Mutating a nanobody against a plasmid stabilization protein

The target is a plasmid stabilization system protein from the Patescibacteria group. The site combines two helices with the strand at the start of its chain.

Target sequence: MKIIFHKNFEKQYKKFPDKTKQKVKERNILFGKDPYDPILNNHALNGKYMGYRSISITGDIRIIYKFLDKDTALFSEIGTHSDLYS

Starting nanobody: EVQLVESGGGVVQPGGSLRLSCAASGFTFSRYIMYWYRQAAGIERELIASILQTIFTDYVDSVKGRFTISRDNSENTMYLQMNSLRAEDTGLYYCAAKYAYRGSSGRPEDIDYWGQGTLVTVSS

The predicted pose of the binder on its target:
Amino acid sequence: MKIIFHKNFEKQYKKFPDKTKQKVKERNILFGKDPYDPILNNHALNGKYMGYRSISITGDIRIIYKFLDKDTALFSEIGTHSDLYS
Amino acid sequence: EVQLVESGGGVVQPGGSLRLSCAASGFTFSRYIMYWYRQAAGIERELIASILQTIFTDYVDSVKGRFTISRDNSENTMYLQMNSLRAEDTGLYYCAAKYAYRGSSGRPEDIDYWGQGTLVTVSS
């Protein structure tokens, strides 16, 4: 699975502590191997994020993404529930 | 045939800059974690920087803020921008690659492919 990062994702990612950044890296490796691994809690989103999906990082931190094709994903945003829905 | 070919090494004064390149072929570059190692005379190779995809970078403390790893997956090339060079940065610089799905560890015994190295000499 190829992963492309939106500019917004990069800006949001850079603001996290190093411990959280390390967890994001680990989940990115797992996503590339198997996007539907149960630990990721991968699911479709509704409402504001119709057409997007979510994966879990740690705590309430999530990545919002979408598939561009069967082998490529765009990581669009990362943050806590309140960050993403405010 | 897998190849990693380093270039850009040379002699530079303290405080100077160099940009190293690593041209890769024979494997799917974007699926690999890329690494820079260095080796001073009489010392074991030291991992100095790593990059997974375009944004997951790590550095050894002695080069943080001075060195920048990057990659261009469309050109199958990794780079190391080295600024504020010091005498202790002198050594042979190696490009290395490991398949990303085997985890993020940068231990030398886990590396799949090594380059031949490019020499960096920092002296007045």

All structures and outcomes here are computed predictions, not measurements, and real binding may differ. Residues are numbered sequentially along each chain, not by an antibody scheme. Every mutation falls in one of the nanobody's binding loops, CDR1, CDR2 or CDR3. Each variant is compared with the parent sequence, meaning the best design so far.

Problem: What happens when CDR2 takes Leu52 to Ser and Gln53 to Asn?

Solution: The variant ranks far lower. In the parent sequence, Leu52 rests against target Lys25 and Ile29, while Gln53 touches target Phe5 and hydrogen-bonds to Asn28. The shorter replacements may not reach these partners, but the variant has no reliable pose to inspect.

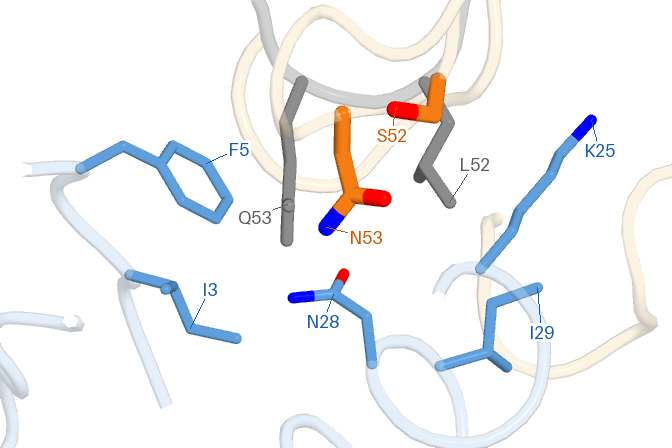
Gln53 to Asn and Leu52 to Ser overlaid on the parent pose near target Phe5, Lys25, Asn28 and Ile29, with old side chains gray, new ones orange and target residues blue. Each close-up shows one of several predicted models, with close polar atoms joined by dashes; only those that persist from model to model count as bonds in the text.

Problem: How about Gln53 to Leu in CDR2 with Lys98 to Gly in CDR3?

Solution: The ranking is about the same, so the parent sequence stays. Leucine keeps the contact with target Phe5 but cannot make glutamine's hydrogen bond to Asn28. Binder Tyr101 also loses its bond to the backbone of target Gly32. Position 98 has no consistent contact either way.

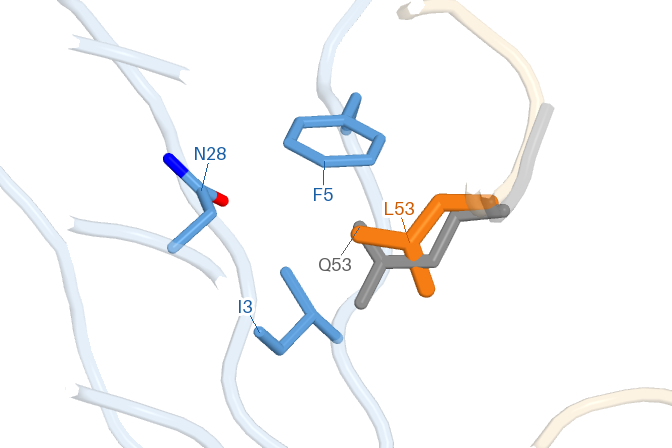
Gln53 to Leu beside target Ile3, Phe5 and Asn28.

Problem: What do Leu52 to Tyr and Phe56 to Asp do in CDR2?

Solution: They are predicted to diminish binding sharply, leaving the pose uncertain. Binder Phe56 ordinarily nestles among target Phe5, Tyr13, Val24, Lys25 and Asn28. Burying a small, charged aspartate in that largely oily pocket is probably costly, though this variant cannot separate the two mutations.

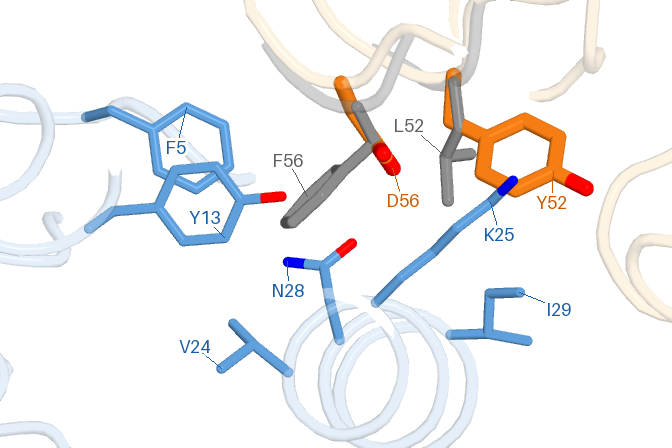
Phe56 to Asp and Leu52 to Tyr overlaid on the parent pose near target Phe5, Tyr13, Lys25 and Ile29.

Problem: How does Ile55 to Tyr in CDR2 fare with Tyr101 to Asn in CDR3?

Solution: The pair scores far below the parent sequence and cannot be placed confidently. Ile55 had fitted against target Phe5, Phe9, Glu10 and Tyr13, where tyrosine may be too bulky. Tyr101 had leaned on target Gly32 and Lys33 and hydrogen-bonded to the backbone of Met1 and Gly32, so two patches change at once.

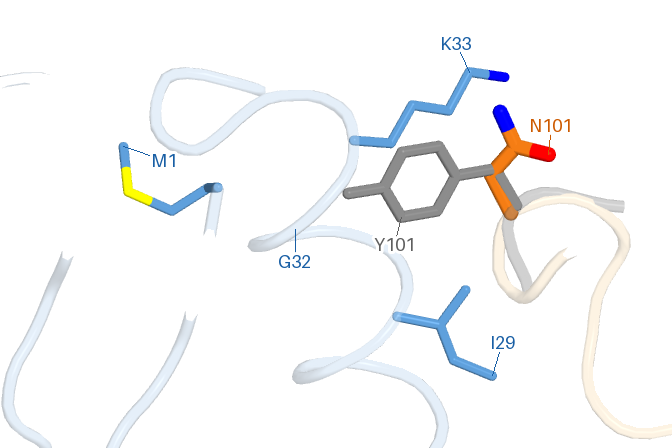
Tyr101 to Asn overlaid on the parent pose near target Met1, Gly32 and Lys33.

Problem: What follows from Arg31 to Asn in CDR1, plus Thr54 to Leu and Phe56 to Tyr in CDR2?

Solution: This variant ranks worse, with no dependable pose. Arg31 only grazed target Met1, and Thr54 target Phe5. The hydroxyl added to the well-surrounded ring at 56 is a plausible cause, but the other mutations may contribute.

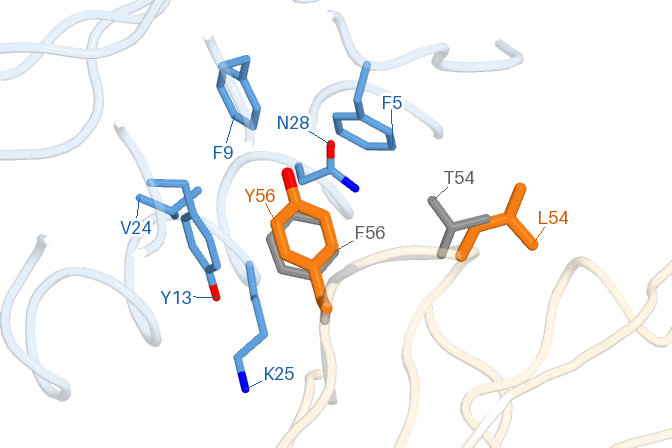
Phe56 to Tyr and Thr54 to Leu with target Phe5, Phe9, Tyr13 and Val24.

Problem: What if CDR3 takes Lys98 to Gly, Ala100 to Phe and Ser105 to Leu?

Solution: It scores level with the parent sequence and is not kept. Ala100 had skimmed target Ile29, whereas Phe100 lies against Gly32. Binder Tyr101 loses its bond to the backbone of target Met1, perhaps cancelling any gain. Positions 98 and 105 make no lasting contact.

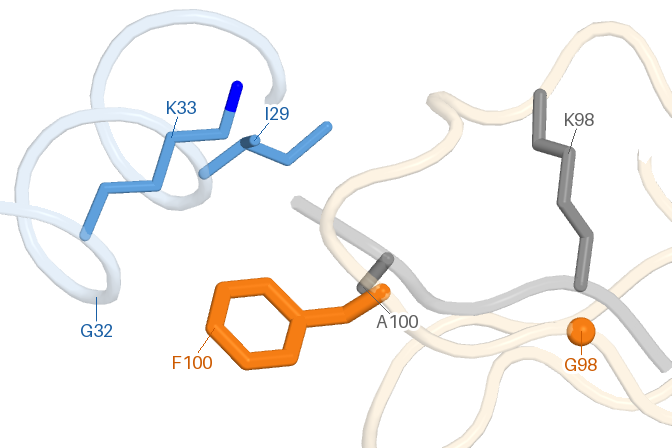
Ala100 to Phe and Lys98 to Gly with target Ile29, Gly32 and Lys33.

Problem: What does Ile55 to His do alone in CDR2?

Solution: It ranks far worse, and the nanobody's placement becomes unreliable. This time the loss belongs to position 55. The aromatic patch of target Phe5, Phe9 and Tyr13 appears to suit a branched hydrocarbon much better than a polar ring.

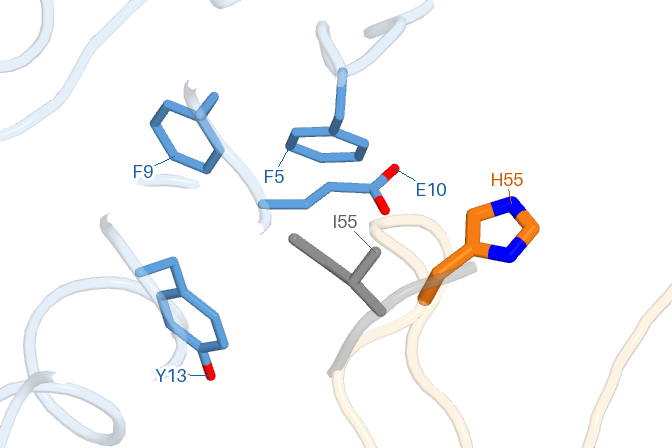
Ile55 to His overlaid on the parent pose near target Phe5, Phe9, Glu10 and Tyr13.

Problem: And Ala100 to Asp alone in CDR3?

Solution: Predicted binding is essentially unchanged, and alanine stays. Both side chains merely brush target Ile29, suggesting that a charge at this edge can remain in water.

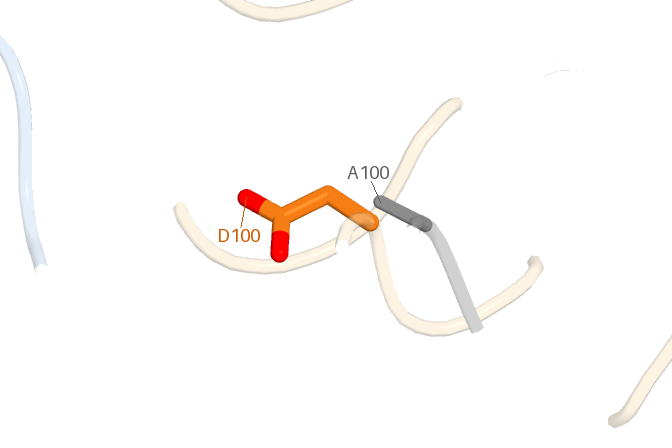
Ala100 to Asp, with no target residue near enough to draw.

Problem: How does Ser104 to His in CDR3 compare?

Solution: It ranks alongside the parent sequence and is set aside. Serine lightly touches target Gln22, Lys25 and Ile29, and histidine just grazes Gln22 and Ile29. The larger side chain adds no firm contact, and binder Tyr101 drops its bond to target Met1.

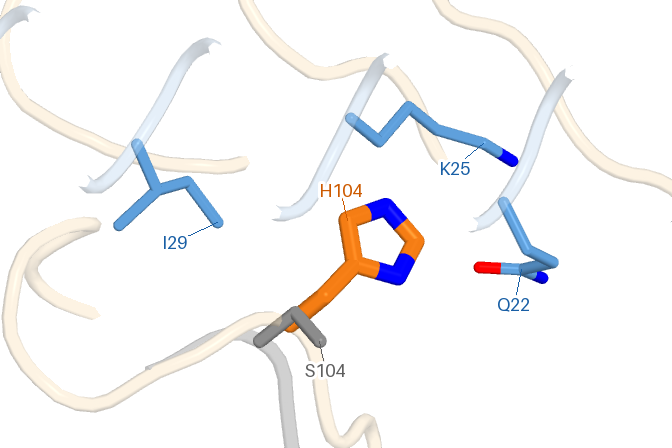
Ser104 to His beside target Gln22, Lys25 and Ile29.

Problem: What comes of Gln53 to Leu with Phe56 to Met in CDR2?

Solution: The variant scores about even, leaving the parent sequence in place. Met56 keeps the ring's target partners except Val24, so a flexible hydrophobic chain seems an adequate substitute. Leu53 rests on target Phe5 and Asn28 without a hydrogen bond. Elsewhere, binder Ser104 gains a bond to target Gln22, and Tyr101 loses its bond to target Met1.

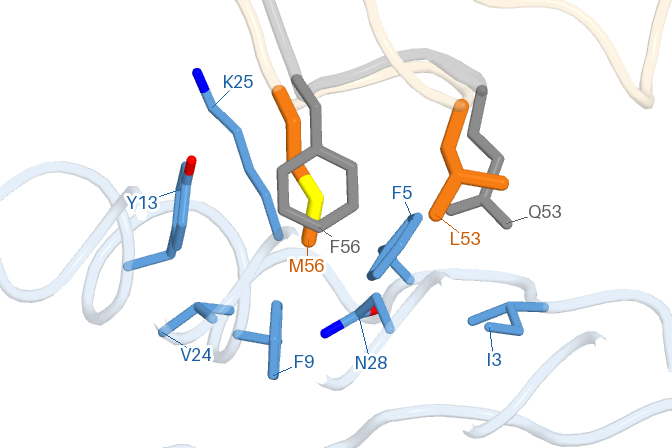
Phe56 to Met and Gln53 to Leu among target Phe5, Tyr13, Lys25 and Asn28.

Problem: What is the effect of Ser50 to Glu and Leu52 to Pro in CDR2?

Solution: They are predicted to diminish binding greatly, and no trustworthy pose emerges. Ser50 scarcely reached target Lys25, while Leu52 lay against Lys25 and Ile29. Proline may distort the loop's backbone, or the longer glutamate may crowd its neighbors.

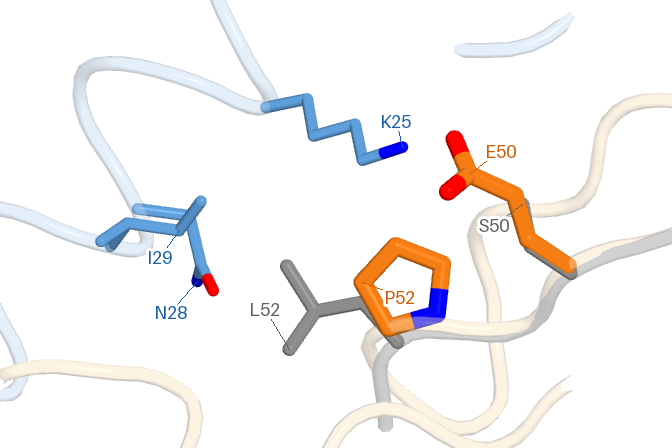
Leu52 to Pro and Ser50 to Glu overlaid on the parent pose near target Lys25, Asn28 and Ile29.

Problem: What about Leu52 to Tyr in CDR2, with Tyr101 to Asn and Ser104 to Asp in CDR3?

Solution: This variant ranks higher and becomes the parent sequence. Asp104 turns a glancing contact with target Lys25 into close packing and a salt bridge. Tyr52 lies on target Asn28 and Ile29 instead of Lys25 and Ile29. Asn101 retains only target Lys33, and binder Gln53 loses its bond to target Asn28.

The new charge pair is an appealing explanation, although no mutation is isolated. Tyr52 and Asn101 are tolerated here, which points toward Asp56 and Tyr55 as the trouble in their earlier pairings.

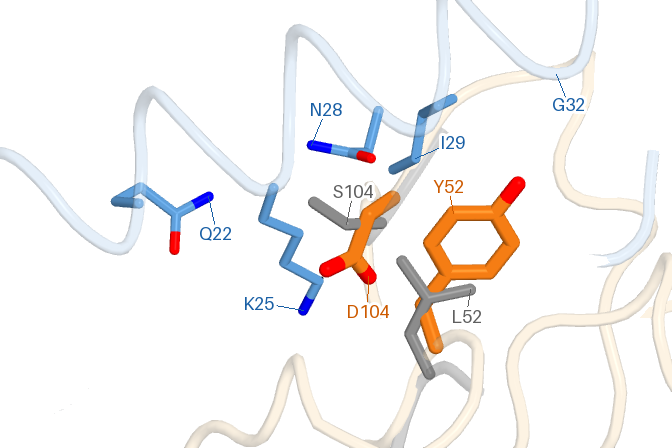
Leu52 to Tyr and Ser104 to Asp with target Gln22, Lys25, Asn28 and Ile29.

Problem: On this background, what do Gln53 to Leu in CDR2 and Asn101 to Tyr in CDR3 do?

Solution: The ranking holds steady, and neither is adopted. In the current parent sequence, Gln53 hydrogen-bonds to the backbone of target Met1 and Ile3. Leucine gives that up while still touching Ile3 and Phe5. In possible compensation, Tyr101 regains packing and a backbone bond at target Gly32, and Asp104 bonds to target Gln22.

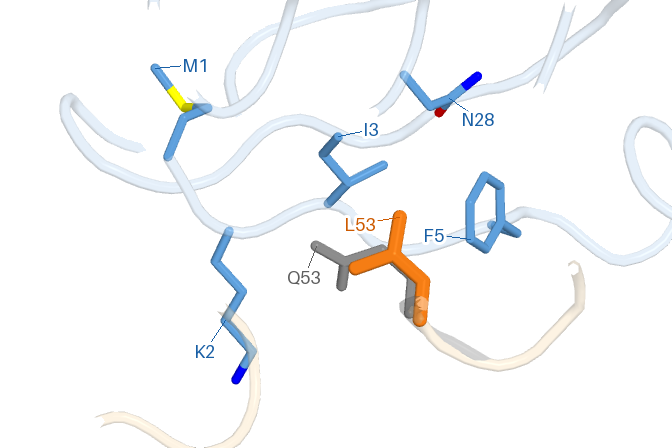
Gln53 to Leu beside target Met1, Ile3 and Phe5.

Problem: Where do Thr54 to Ala and Phe56 to Ile in CDR2, plus Asp104 to Ala in CDR3, leave the design?

Solution: It scores far below the parent sequence, with its pose unresolved. Ala104 cannot form the salt bridge to target Lys25, and isoleucine, branched near the backbone, may fill the Phe56 pocket poorly. Thr54 hardly met target Phe5, making it a less likely cause.

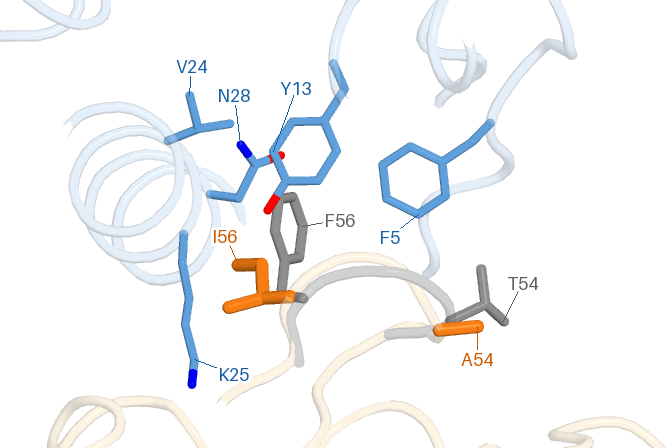
Phe56 to Ile and Thr54 to Ala overlaid on the parent pose near target Phe5, Tyr13, Val24 and Lys25.

Problem: How do Ile55 to Ser and Asp58 to Tyr fare in CDR2?

Solution: The variant ranks much lower and lacks a convincing pose. Serine offers little to the aromatic patch that Ile55 covered, and tyrosine removes the charge that paired Asp58 with target Lys25. Either loss could matter.

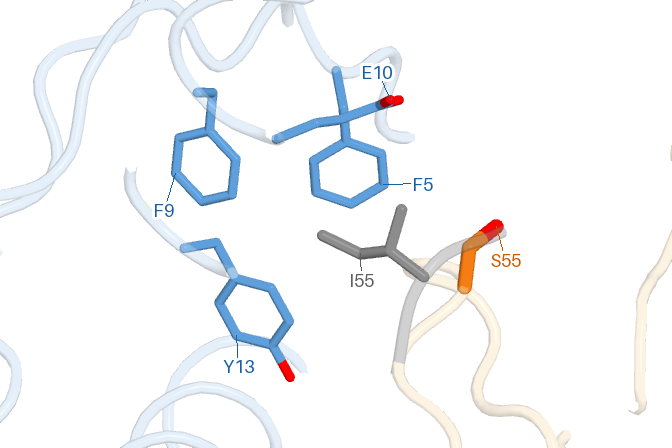
Ile55 to Ser overlaid on the parent pose near target Phe5, Phe9, Glu10 and Tyr13.

Problem: What happens with Ser30 to Asp in CDR1 and Asn101 to Tyr in CDR3?

Solution: The pair is predicted to boost binding, and both join the parent sequence. Tyr101 keeps target Lys33 and adds packing and a backbone bond at Gly32. Asp30, like serine, only brushes target Met1 and Lys2. Binder Asp104 bonds to target Gln22 but nears the like-charged Glu26, and the binder's Asp58 salt bridge drops out. Restoring tyrosine while keeping Gln53 may be what helps, though Asp30 could share the credit.

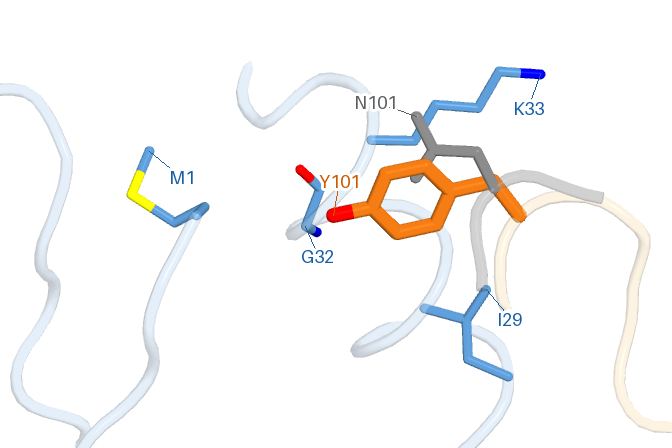
Asn101 to Tyr with target Met1, Ile29, Gly32 and Lys33.

Problem: What does Lys98 to Gly do by itself in CDR3?

Solution: It scores above the parent sequence and is carried forward. Neither residue steadily touches the target, so direct contacts do not explain the gain. Binder Asp30 now settles against target Lys2 and bonds to the backbone of Met1 and Lys2. Asp104 loses its bond to target Gln22 but escapes Glu26. Glycine may let the loops adjust in this setting, since earlier combinations containing it showed no gain.

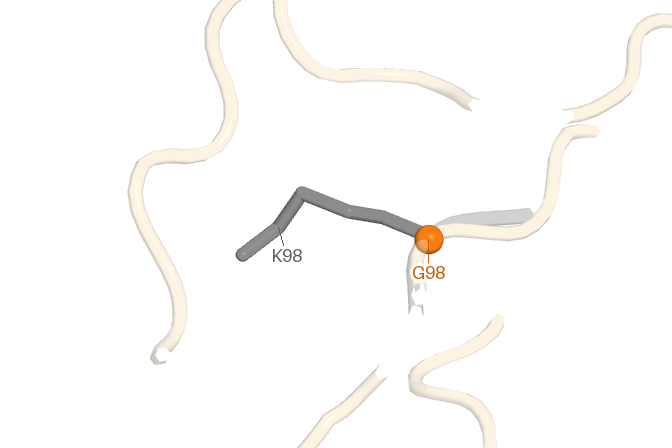
Lys98 to Gly, with no target residue close enough to show.

Problem: What results from Ala100 to Ile and Tyr101 to Met in CDR3?

Solution: The variant ranks far worse. Ile100 still only skims target Ile29, while Met101 keeps target Lys33 but loses the packing at Gly32 and the backbone bonds to Met1 and Gly32. Also gone are the bonds from Asp30 to target Met1 and Gln53 to target Ile3, and the Asp58 salt bridge is absent. Since asparagine was tolerated at 101, this wider loosening may explain more than the missing ring alone.

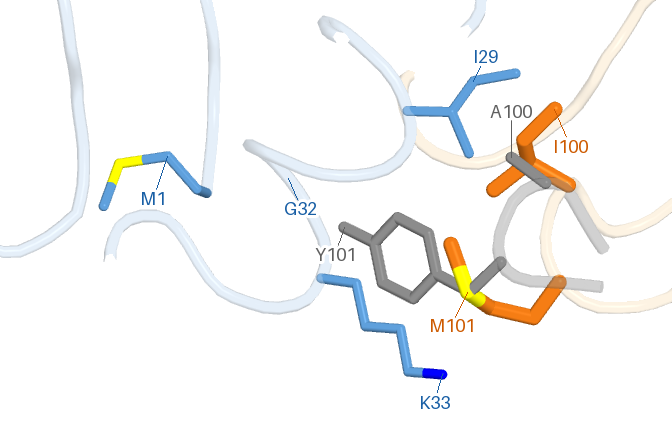
Tyr101 to Met and Ala100 to Ile with target Met1, Ile29, Gly32 and Lys33.

The best design overall carries Ser30 to Asp, Leu52 to Tyr, Lys98 to Gly and Ser104 to Asp. It ranks far higher than the start, with a confidently predicted interface that again includes the Asp58 salt bridge and the Tyr101 bond to target Met1.

Final nanobody: EVQLVESGGGVVQPGGSLRLSCAASGFTFDRYIMYWYRQAAGIERELIASIYQTIFTDYVDSVKGRFTISRDNSENTMYLQMNSLRAEDTGLYYCAAGYAYRGDSGRPEDIDYWGQGTLVTVSS

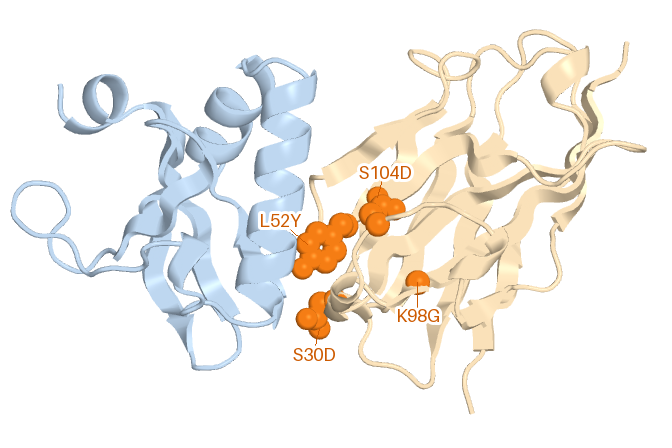
The whole final complex, with the target pale blue, the nanobody pale orange and side chains that differ from the start as orange spheres.

Against this target, the predictions favor a hydrophobic center in CDR2. Binder Ile55 covers target Phe5, Phe9 and Tyr13, and Phe56 fills the adjoining pocket, where methionine also appears acceptable. Tyr52 lies alongside on target Asn28 and Ile29.

Around that center, they favor acidic side chains at binder positions 58 and 104 to pair with target Lys25. They also favor hydrogen bonds to the target's backbone, from Asp30 and Gln53 at the start of its chain and from Tyr101 at Met1 and Gly32. Glycine at binder position 98 helps in this combination, apparently indirectly.

The clearest thing to avoid is histidine at binder position 55. Tyrosine or serine at 55, aspartate, isoleucine or tyrosine at 56, serine or proline at 52, methionine at 101 and removal of the acid at 58 or 104 are also suspect, though each ranks lower only in the company of other mutations.